User: The target is a bacterial type I restriction enzyme R protein N-terminal domain-containing protein.

Target sequence: MSEELLQRNLLESPGKIGIWDFYNIGATSVKTLKEYGIIRNVDYGEVEKKKIDGLIVQRKKVIAVIEYKKPSEFRTLSQQEKAIKQEIQVAKKLDSKIIIAT

Starting nanobody, numbered sequentially: QVQLVESGGRLVQTGGSLRLSCAASGDTFSILIVGWFRQAPGKEREFVAAILWNVDITYYADSVAGRFTISRDNAKNTVALQMNSLKPEDTAIYYCAALGGPSPRGEFSYWGQGTQVTVSS

Computed backbone of the complex, before any changes:
């Protein structure tokens, strides 16, 4: 319950960079972003259940999807590619760029 | 820690051009966004332009769109602001700022000292 309230507050009160809305919200599904009206209300297909760490939005257009990666979680190139595969699929469906942050 | 140093501010004539530079040093790997802000005397600091550090996506305030271009020099960890068709209203101290690390509200945590731009008629 307290975690849901924290997530709700972050989703309702994004940071601002000009007219860019900055959401640093932790693992949050595309479906939840749609339900909060953060992205366009369209069918995103199978990526709706996939989660991302953050995003930058301009008037519901997703400018960038953010993935935070921890060096200790990725030892090989294969693990690194797998770790962001879902975020790449989401970024592609949203017609956005992806930012990998450490 | 990230340090930012602006350079290039000076006096120019209306209609002129000027290029500002922002050199970043320190823990630059954590930078997500670099922005330029400006503050004229007696006014609040205002957003000018931003660039996403690792991709070439930019955004401009309406007052400078089409006249200013923000860019990154990957080889030198610098961000530039090319200012064309300058107007007296562009007179201000220009600040480079960086957003890095976890920041739920998108706060810019690192700021340079500022560089003065003065546009005369």
């Amino acid at each position: 319950m307290s975690e849901e309230l924290l997530q709700r507050n972050l989703l309702e009160s994004p940071g601002k960079i000009g007219i860019w809305d900055f959401y640093n919200i932790g693992a949050t599904s595309v479906k939840t972003l749609k339900e909060y009206g953060i992205i366009r209300n369209v069918d995103y297909g199978e990526v709706e259940k996939k989660k991302i760490d953050g995003l930058i939005v301009q008037r519901k257009k997703v400018i960038a999807v953010i993935e935070y990666k921890k060096p200790s979680e990725f030892r090989t190139l294969s693990q690194q590619e797998k770790a962001i595969k879902q975020e790449i699929q989401v970024a592609k469906k949203l017609d956005s760029k992806i930012i990998i942050a450490t | 820690q990230v340090q930012l140093v602006e350079s290039g501010g000076r006096l120019v004539q209306t209609g002129g051009s000027l290029r500002l530079s922002c050199a970043a040093s320190g823990d630059t790997f954590s930078i997500l966004i670099v922005g330029w802000f400006r503050q004229a005397p007696g006014k609040e600091r205002e957003f000018v332009a931003a660039i996403l550090w690792n991709v070439d996506i930019t955004y401009y305030a309406d007052s400078v769109a089409g006249r200013f271009t923000i860019s990154r020099d990957n080889a030198k960890n610098t961000v530039a602001l090319q200012m064309n068709s300058l107007k007296p209203e562009d007179t201000a101290i220009y600040y480079c700022a960086a957003l890095g690390g976890p920041s739920p509200r998108g706060e810019f945590s690192y700021w340079g000292q500022g560089t003065q731009v003065t546009v005369s008629s």

All structures and outcomes here are computed predictions rather than measurements.

What does L52F/S103G do in the first step?

Model: Predicted binding is essentially unchanged. In CDR2, Phe52 takes over the contacts of Leu52 with target Trp20, Ile56 and Ile99, suggesting that this hydrophobic patch accepts a ring. In CDR3, Gly103 gives up only faint contacts. The starting design remains the reference.

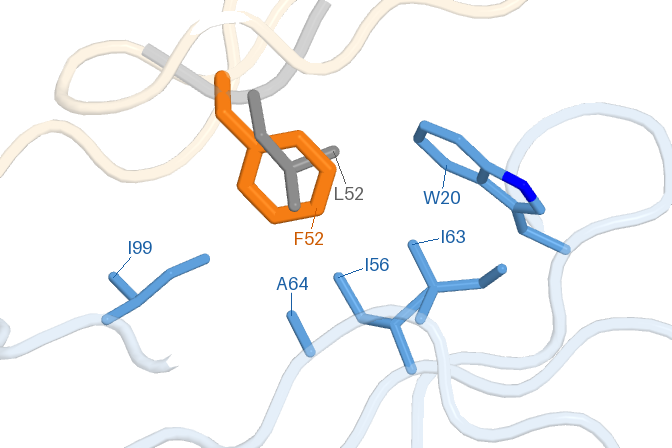
L52F (old side chain gray, new orange) near target Trp20, Ile56 and Ile99 (blue). Here and below, any dashes link polar atoms that lie close in one sampled model; the text follows the consensus of the predictions, so the two can differ.

User: And L52F/R105D?

Model: Predicted affinity decreases, and the complex cannot be modelled reliably. In the reference, CDR3's Arg105 lies against target Leu10 and hydrogen-bonds to the Ser13 backbone. Since Phe52 was tolerated before, suspicion falls on the short, negative aspartate.

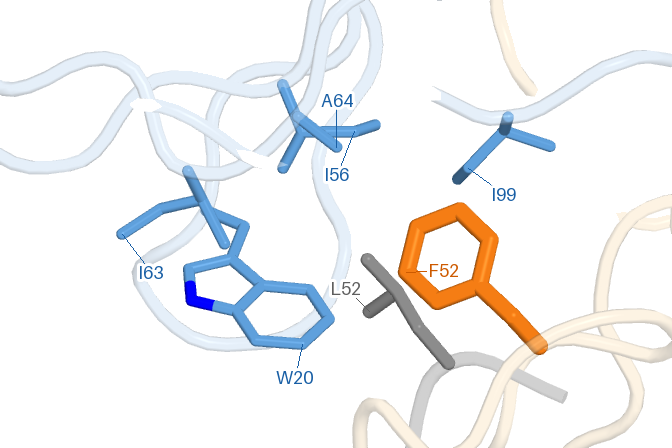
L52F beside target Trp20, Ile56 and Ile99.

User: What about R105Y alone?

Model: It performs about equally in silico. Tyr105 keeps the contact with target Leu10 but loses the Ser13 hydrogen bond, so neither that bond nor the positive charge seems essential. The reference stands.

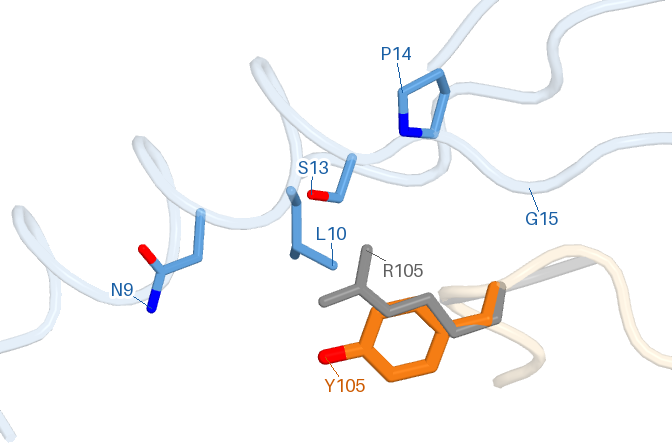
R105Y with target Asn9, Leu10 and Ser13.

User: How does L52R fare?

Model: It underperforms in silico, with no trustworthy binding arrangement. A charge is probably hard to accommodate where leucine meets target Trp20, Ile56 and Ile99.

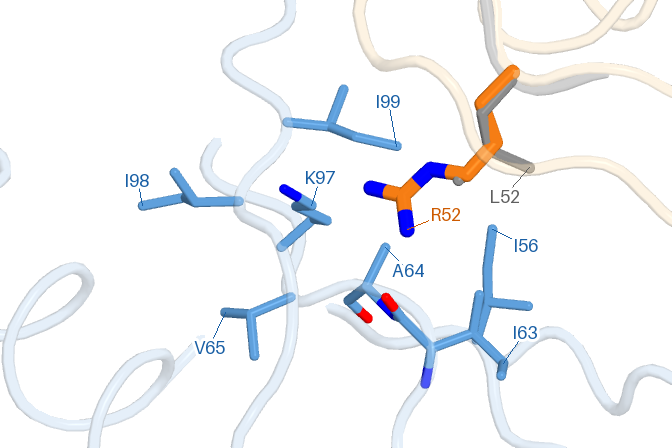
L52R laid onto the earlier pose, near target Ile56, Ile63 and Ile99.

User: And L52N/Y59F, both in CDR2?

Model: Predicted binding is reduced, and the placement is uncertain. Asn52 would bring a polar amide to the hydrophobic patch. Phe59 removes the hydroxyl from a tyrosine that hydrogen-bonds to the target's Ile19 backbone. Either could be responsible.

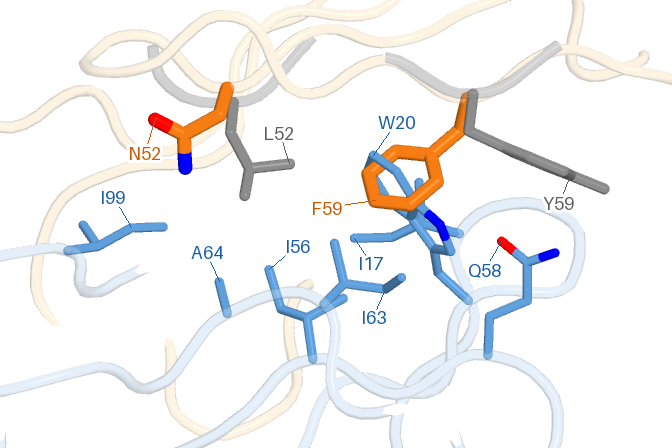
L52N/Y59F laid onto the earlier pose, near target Ile17, Trp20 and Ile56.

User: What comes of I57V/G101D?

Model: Predicted affinity holds level, so neither edit is kept. In CDR2, the shorter Val57 retains target Trp20 and Ile63 but loses Lys97. In CDR3, Asp101 rests against target Tyr68, which glycine only grazed, while Arg105 loses its Ser13 bond.

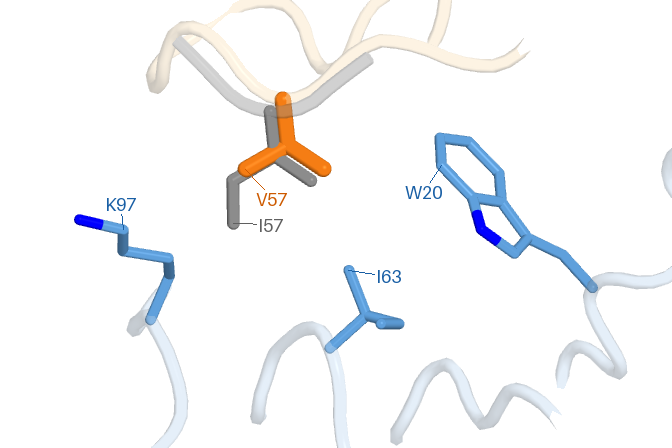
I57V with target Trp20, Ile63 and Lys97.

User: What about F29Q/P104I?

Model: This pair outperforms in silico and becomes the reference. CDR1's Gln29 only brushes the target near Thr102, as phenylalanine did. CDR3's Ile104 trades proline's contact with target Leu10 for several light ones. Nearby, the Ser103 backbone now hydrogen-bonds to target Asn24, and Arg105 forms a backbone-to-backbone bond with target Lys16. Removing proline may let the loop settle differently, though neither edit is isolated.

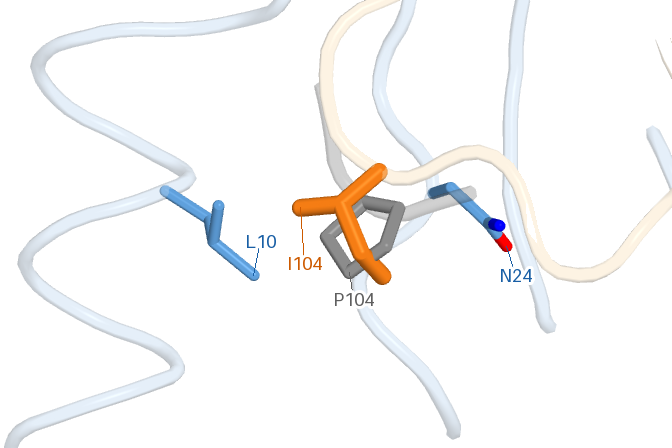
P104I beside target Leu10 and Asn24.

User: And Q29H/I57D?

Model: Predicted affinity falls sharply, leaving no dependable model. Gln29 has little contact to lose, whereas Ile57 sits against target Trp20, Ile63 and Lys97. A carboxylate in those largely nonpolar surroundings is the likelier culprit.

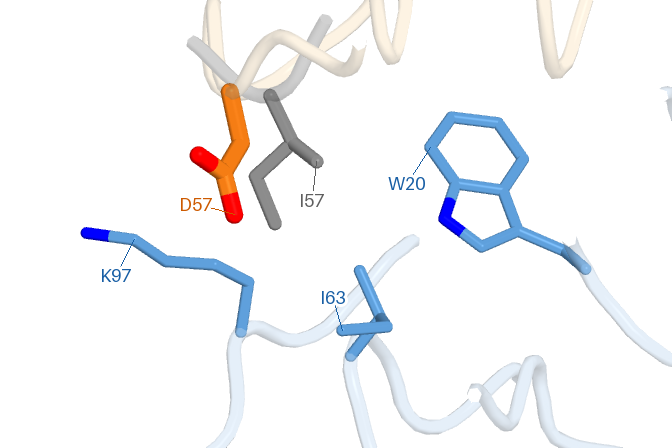
I57D near target Trp20, Ile63 and Lys97.

User: How does L32G/I104Y do?

Model: It underperforms badly in silico, and its position on the target is unresolved. Glycine removes the CDR1 side chain touching target Phe22 and Ile66, while tyrosine adds bulk where Ile104 makes only glancing contact. Their effects cannot be separated.

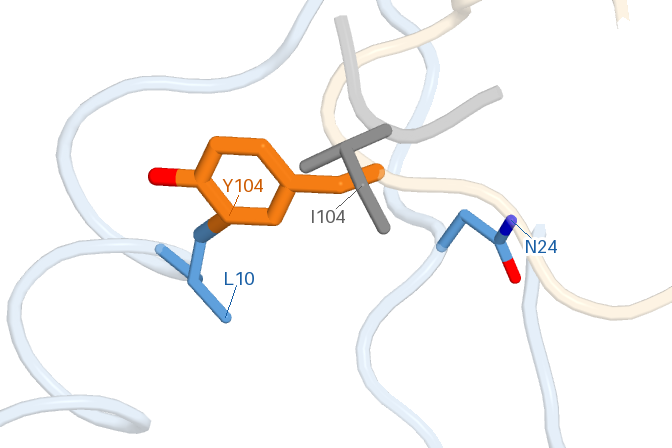
I104Y near target Leu10 and Asn24.

User: What of L52I/F108I?

Model: Predicted affinity is lower. Ile52 keeps leucine's partners, and CDR3's Ile108 still meets target Ile17, as phenylalanine did. However, Arg105 loses its bonds to target Ser13 and Lys16, so the altered shapes may shift CDR3.

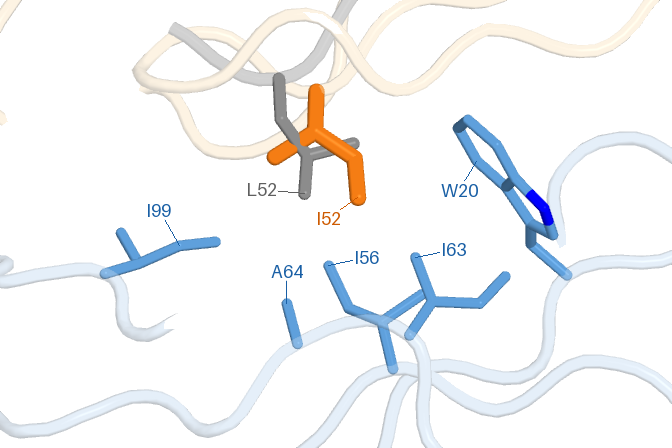
L52I with target Trp20, Ile56 and Ile99.

User: And L52P?

Model: This edit is expected to hurt. Pro52 keeps target Ile99 but no longer reaches Trp20 or Ile56. Binder Asn54 and Val55 gain contacts nearby, apparently too little to compensate.

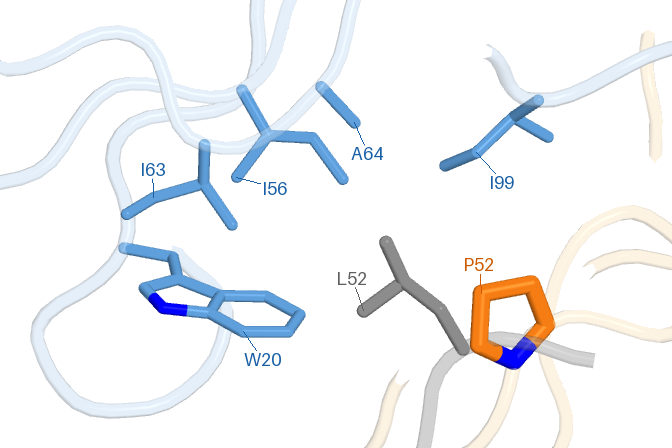
L52P beside target Trp20, Ile56 and Ile99.

User: What does N54Q/I104R do?

Model: Predicted affinity increases, making this the new reference. Where CDR2's Asn54 just skimmed target Ile100, the longer Gln54 hydrogen-bonds to its backbone and lies against Ile99. Arg104 replaces light contacts with a bond to the target's Asn24 backbone, and Arg105 gains one to Asn9 while losing Lys16. Both new side chains plausibly benefit from their reach, but credit cannot be divided.

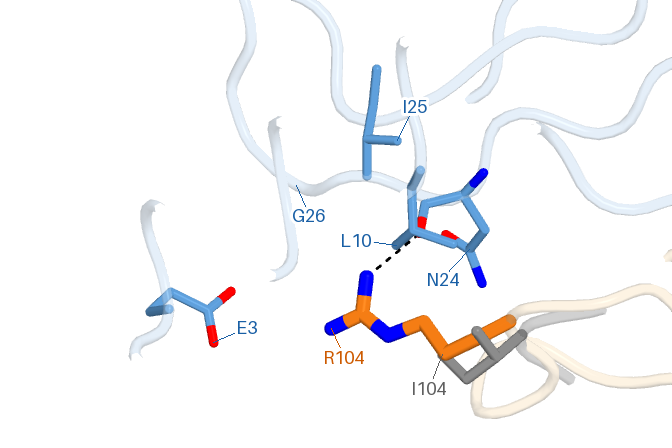
I104R with target Leu10, Asn24 and Gly26.

User: And L32I?

Model: Predicted binding stays about the same, and leucine is retained. Ile32 keeps target Phe22 and exchanges Ile66 for Tyr68, consistent with a similarly sized hydrophobic side chain serving equally well.

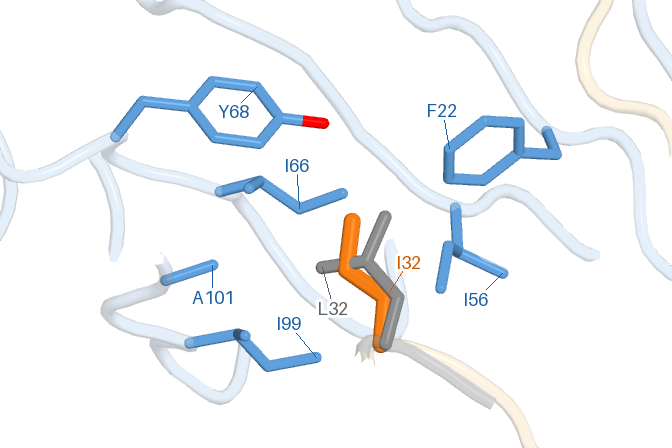
L32I among target Phe22, Ile66 and Tyr68.

User: What about I33M/L52W?

Model: The pair underperforms in silico. CDR1's Met33 and Trp52 both keep target Trp20 and extend to Ile17. Meanwhile, binder Phe108 loses Ile17, and Tyr59 loses its bond to the Ile19 backbone. The larger or longer side chains may crowd their neighbours.

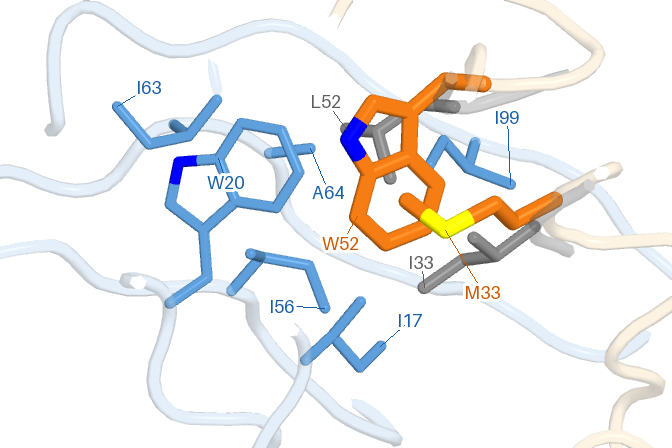
I33M/L52W near target Ile17, Trp20 and Ile56.

User: How does Y59N fare?

Model: Predicted affinity is much higher, and this becomes the reference. Tyr59 hydrogen-bonded to the target backbone at Ile19. Asn59 bonds at both Ile17 and Ile19 while staying against Trp20. Its compact amide can donate and accept hydrogen bonds, which probably suits this exposed backbone. Binder Leu32 also shifts from target Phe22 to Ala101, and Ile33 picks up Phe22.

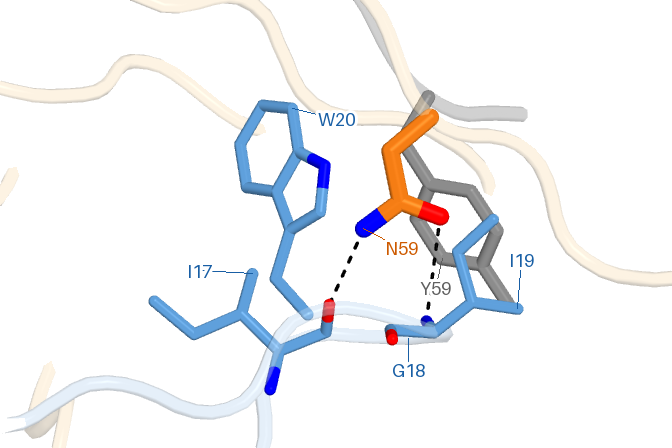
Y59N with target Ile17, Gly18, Ile19 and Trp20.

User: And N59Y/R105S?

Model: Predicted binding is greatly reduced. Restoring tyrosine forfeits the bond to the target's Ile17 backbone. Ser105 loses arginine's contacts with target Asn9, Leu10 and Ser13, and merely grazes Gly15. The previous step suggests the reversal is costly in itself, so serine's share is unclear.

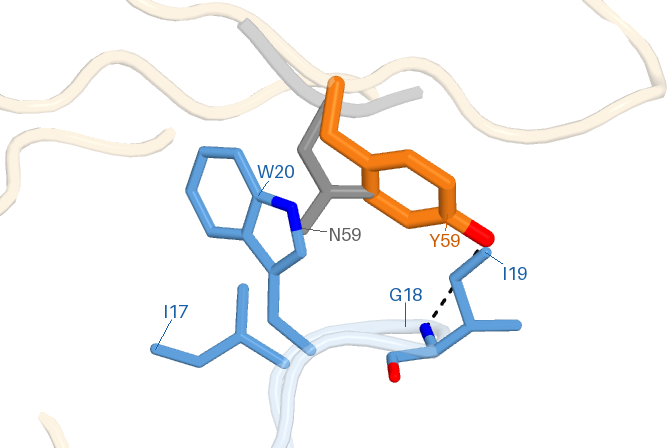
N59Y beside target Ile17, Gly18, Ile19 and Trp20.

User: What about L32F?

Model: Predicted affinity decreases. Phe32 adds target Phe22 and Ile99 to leucine's Ala101 contact, but binder Ile33, Val55 and Leu99 lose Trp20, Ile99 and Phe22, respectively. The ring seems to gain contacts at its neighbours' expense.

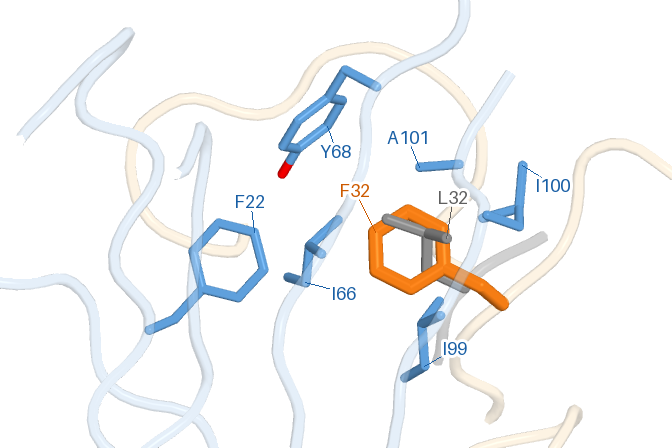
L32F among target Phe22, Ile99 and Ala101.

User: And L32F/F108W?

Model: It underperforms by a wide margin in silico. Phe32 now meets target Phe22 and Ile66 instead of Ala101. Trp108 keeps target Ile17, but framework Phe47 loses it, and binder Ile33 leaves Trp20 and Phe22. The drop exceeds that of L32F alone, suggesting tryptophan is too bulky in this combination.

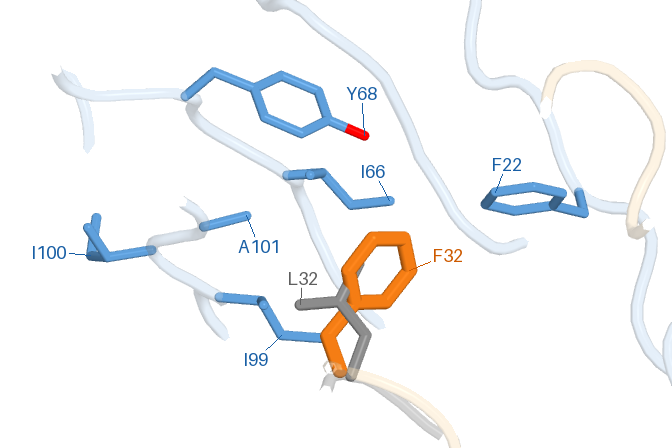
L32F near target Phe22, Ile66 and Ala101.

User: What does L32P/A50V do?

Model: These edits are expected to hurt. Pro32 still touches target Ala101, and CDR2's Val50 adds Ile17 to alanine's Trp20 contact. Again, binder Ile33 loses Trp20 and Phe22, and Phe47 loses Ile17. Proline's rigidity or valine's extra bulk could be responsible.

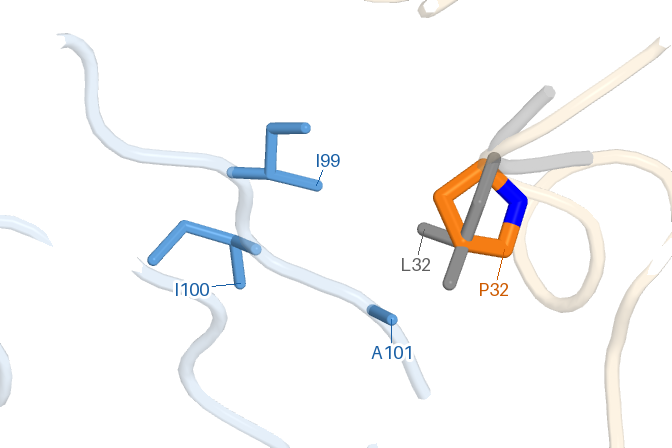
L32P beside target Ile99, Ile100 and Ala101.

User: Which design is best overall?

Model: The one from the Y59N step, carrying F29Q/N54Q/Y59N/P104R relative to the start. Its predicted affinity is far higher than the starting design's, and its interface is modelled with confidence.

Final sequence: QVQLVESGGRLVQTGGSLRLSCAASGDTQSILIVGWFRQAPGKEREFVAAILWQVDITNYADSVAGRFTISRDNAKNTVALQMNSLKPEDTAIYYCAALGGPSRRGEFSYWGQGTQVTVSS

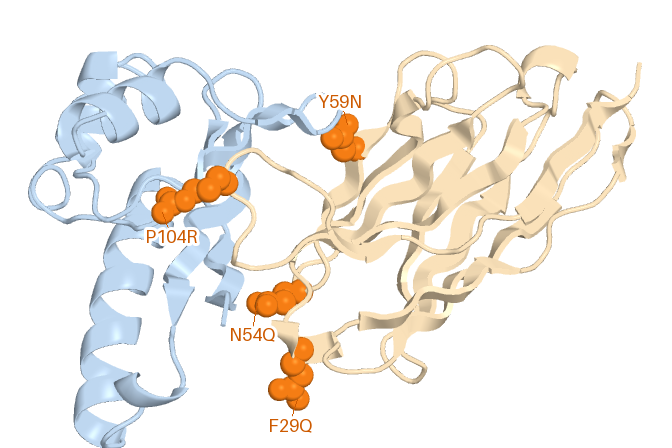
The final complex, with the target pale blue, the binder pale orange and side chains that differ from the start as orange spheres.

User: What does this target want from a binder?

Model: The predictions favor moderately sized hydrophobic side chains over the target's strands, along with polar groups that reach its backbone. Binder Leu52 covers target Trp20, Ile56 and Ile99, with Ile33 and Ala50 also on Trp20, Ile57 on Ile63, and Phe47 and Phe108 on Ile17. Position 32 suits leucine or isoleucine.

The clearest predicted gain comes from Asn59, which bonds to the target backbone at Ile17 and Ile19. Gln54 and Arg104, favored as a pair, reach the backbone at Ile100 and Asn24. Position 105 appears to want a side chain large enough to meet target Leu10, such as arginine or tyrosine.

The predictions disfavor arginine or proline at 52 and phenylalanine at 32. Paired edits also caution against aspartate at 57 or 105 and tryptophan at 52 or 108. Extra contacts from a larger side chain are not expected to help when its neighbours lose theirs.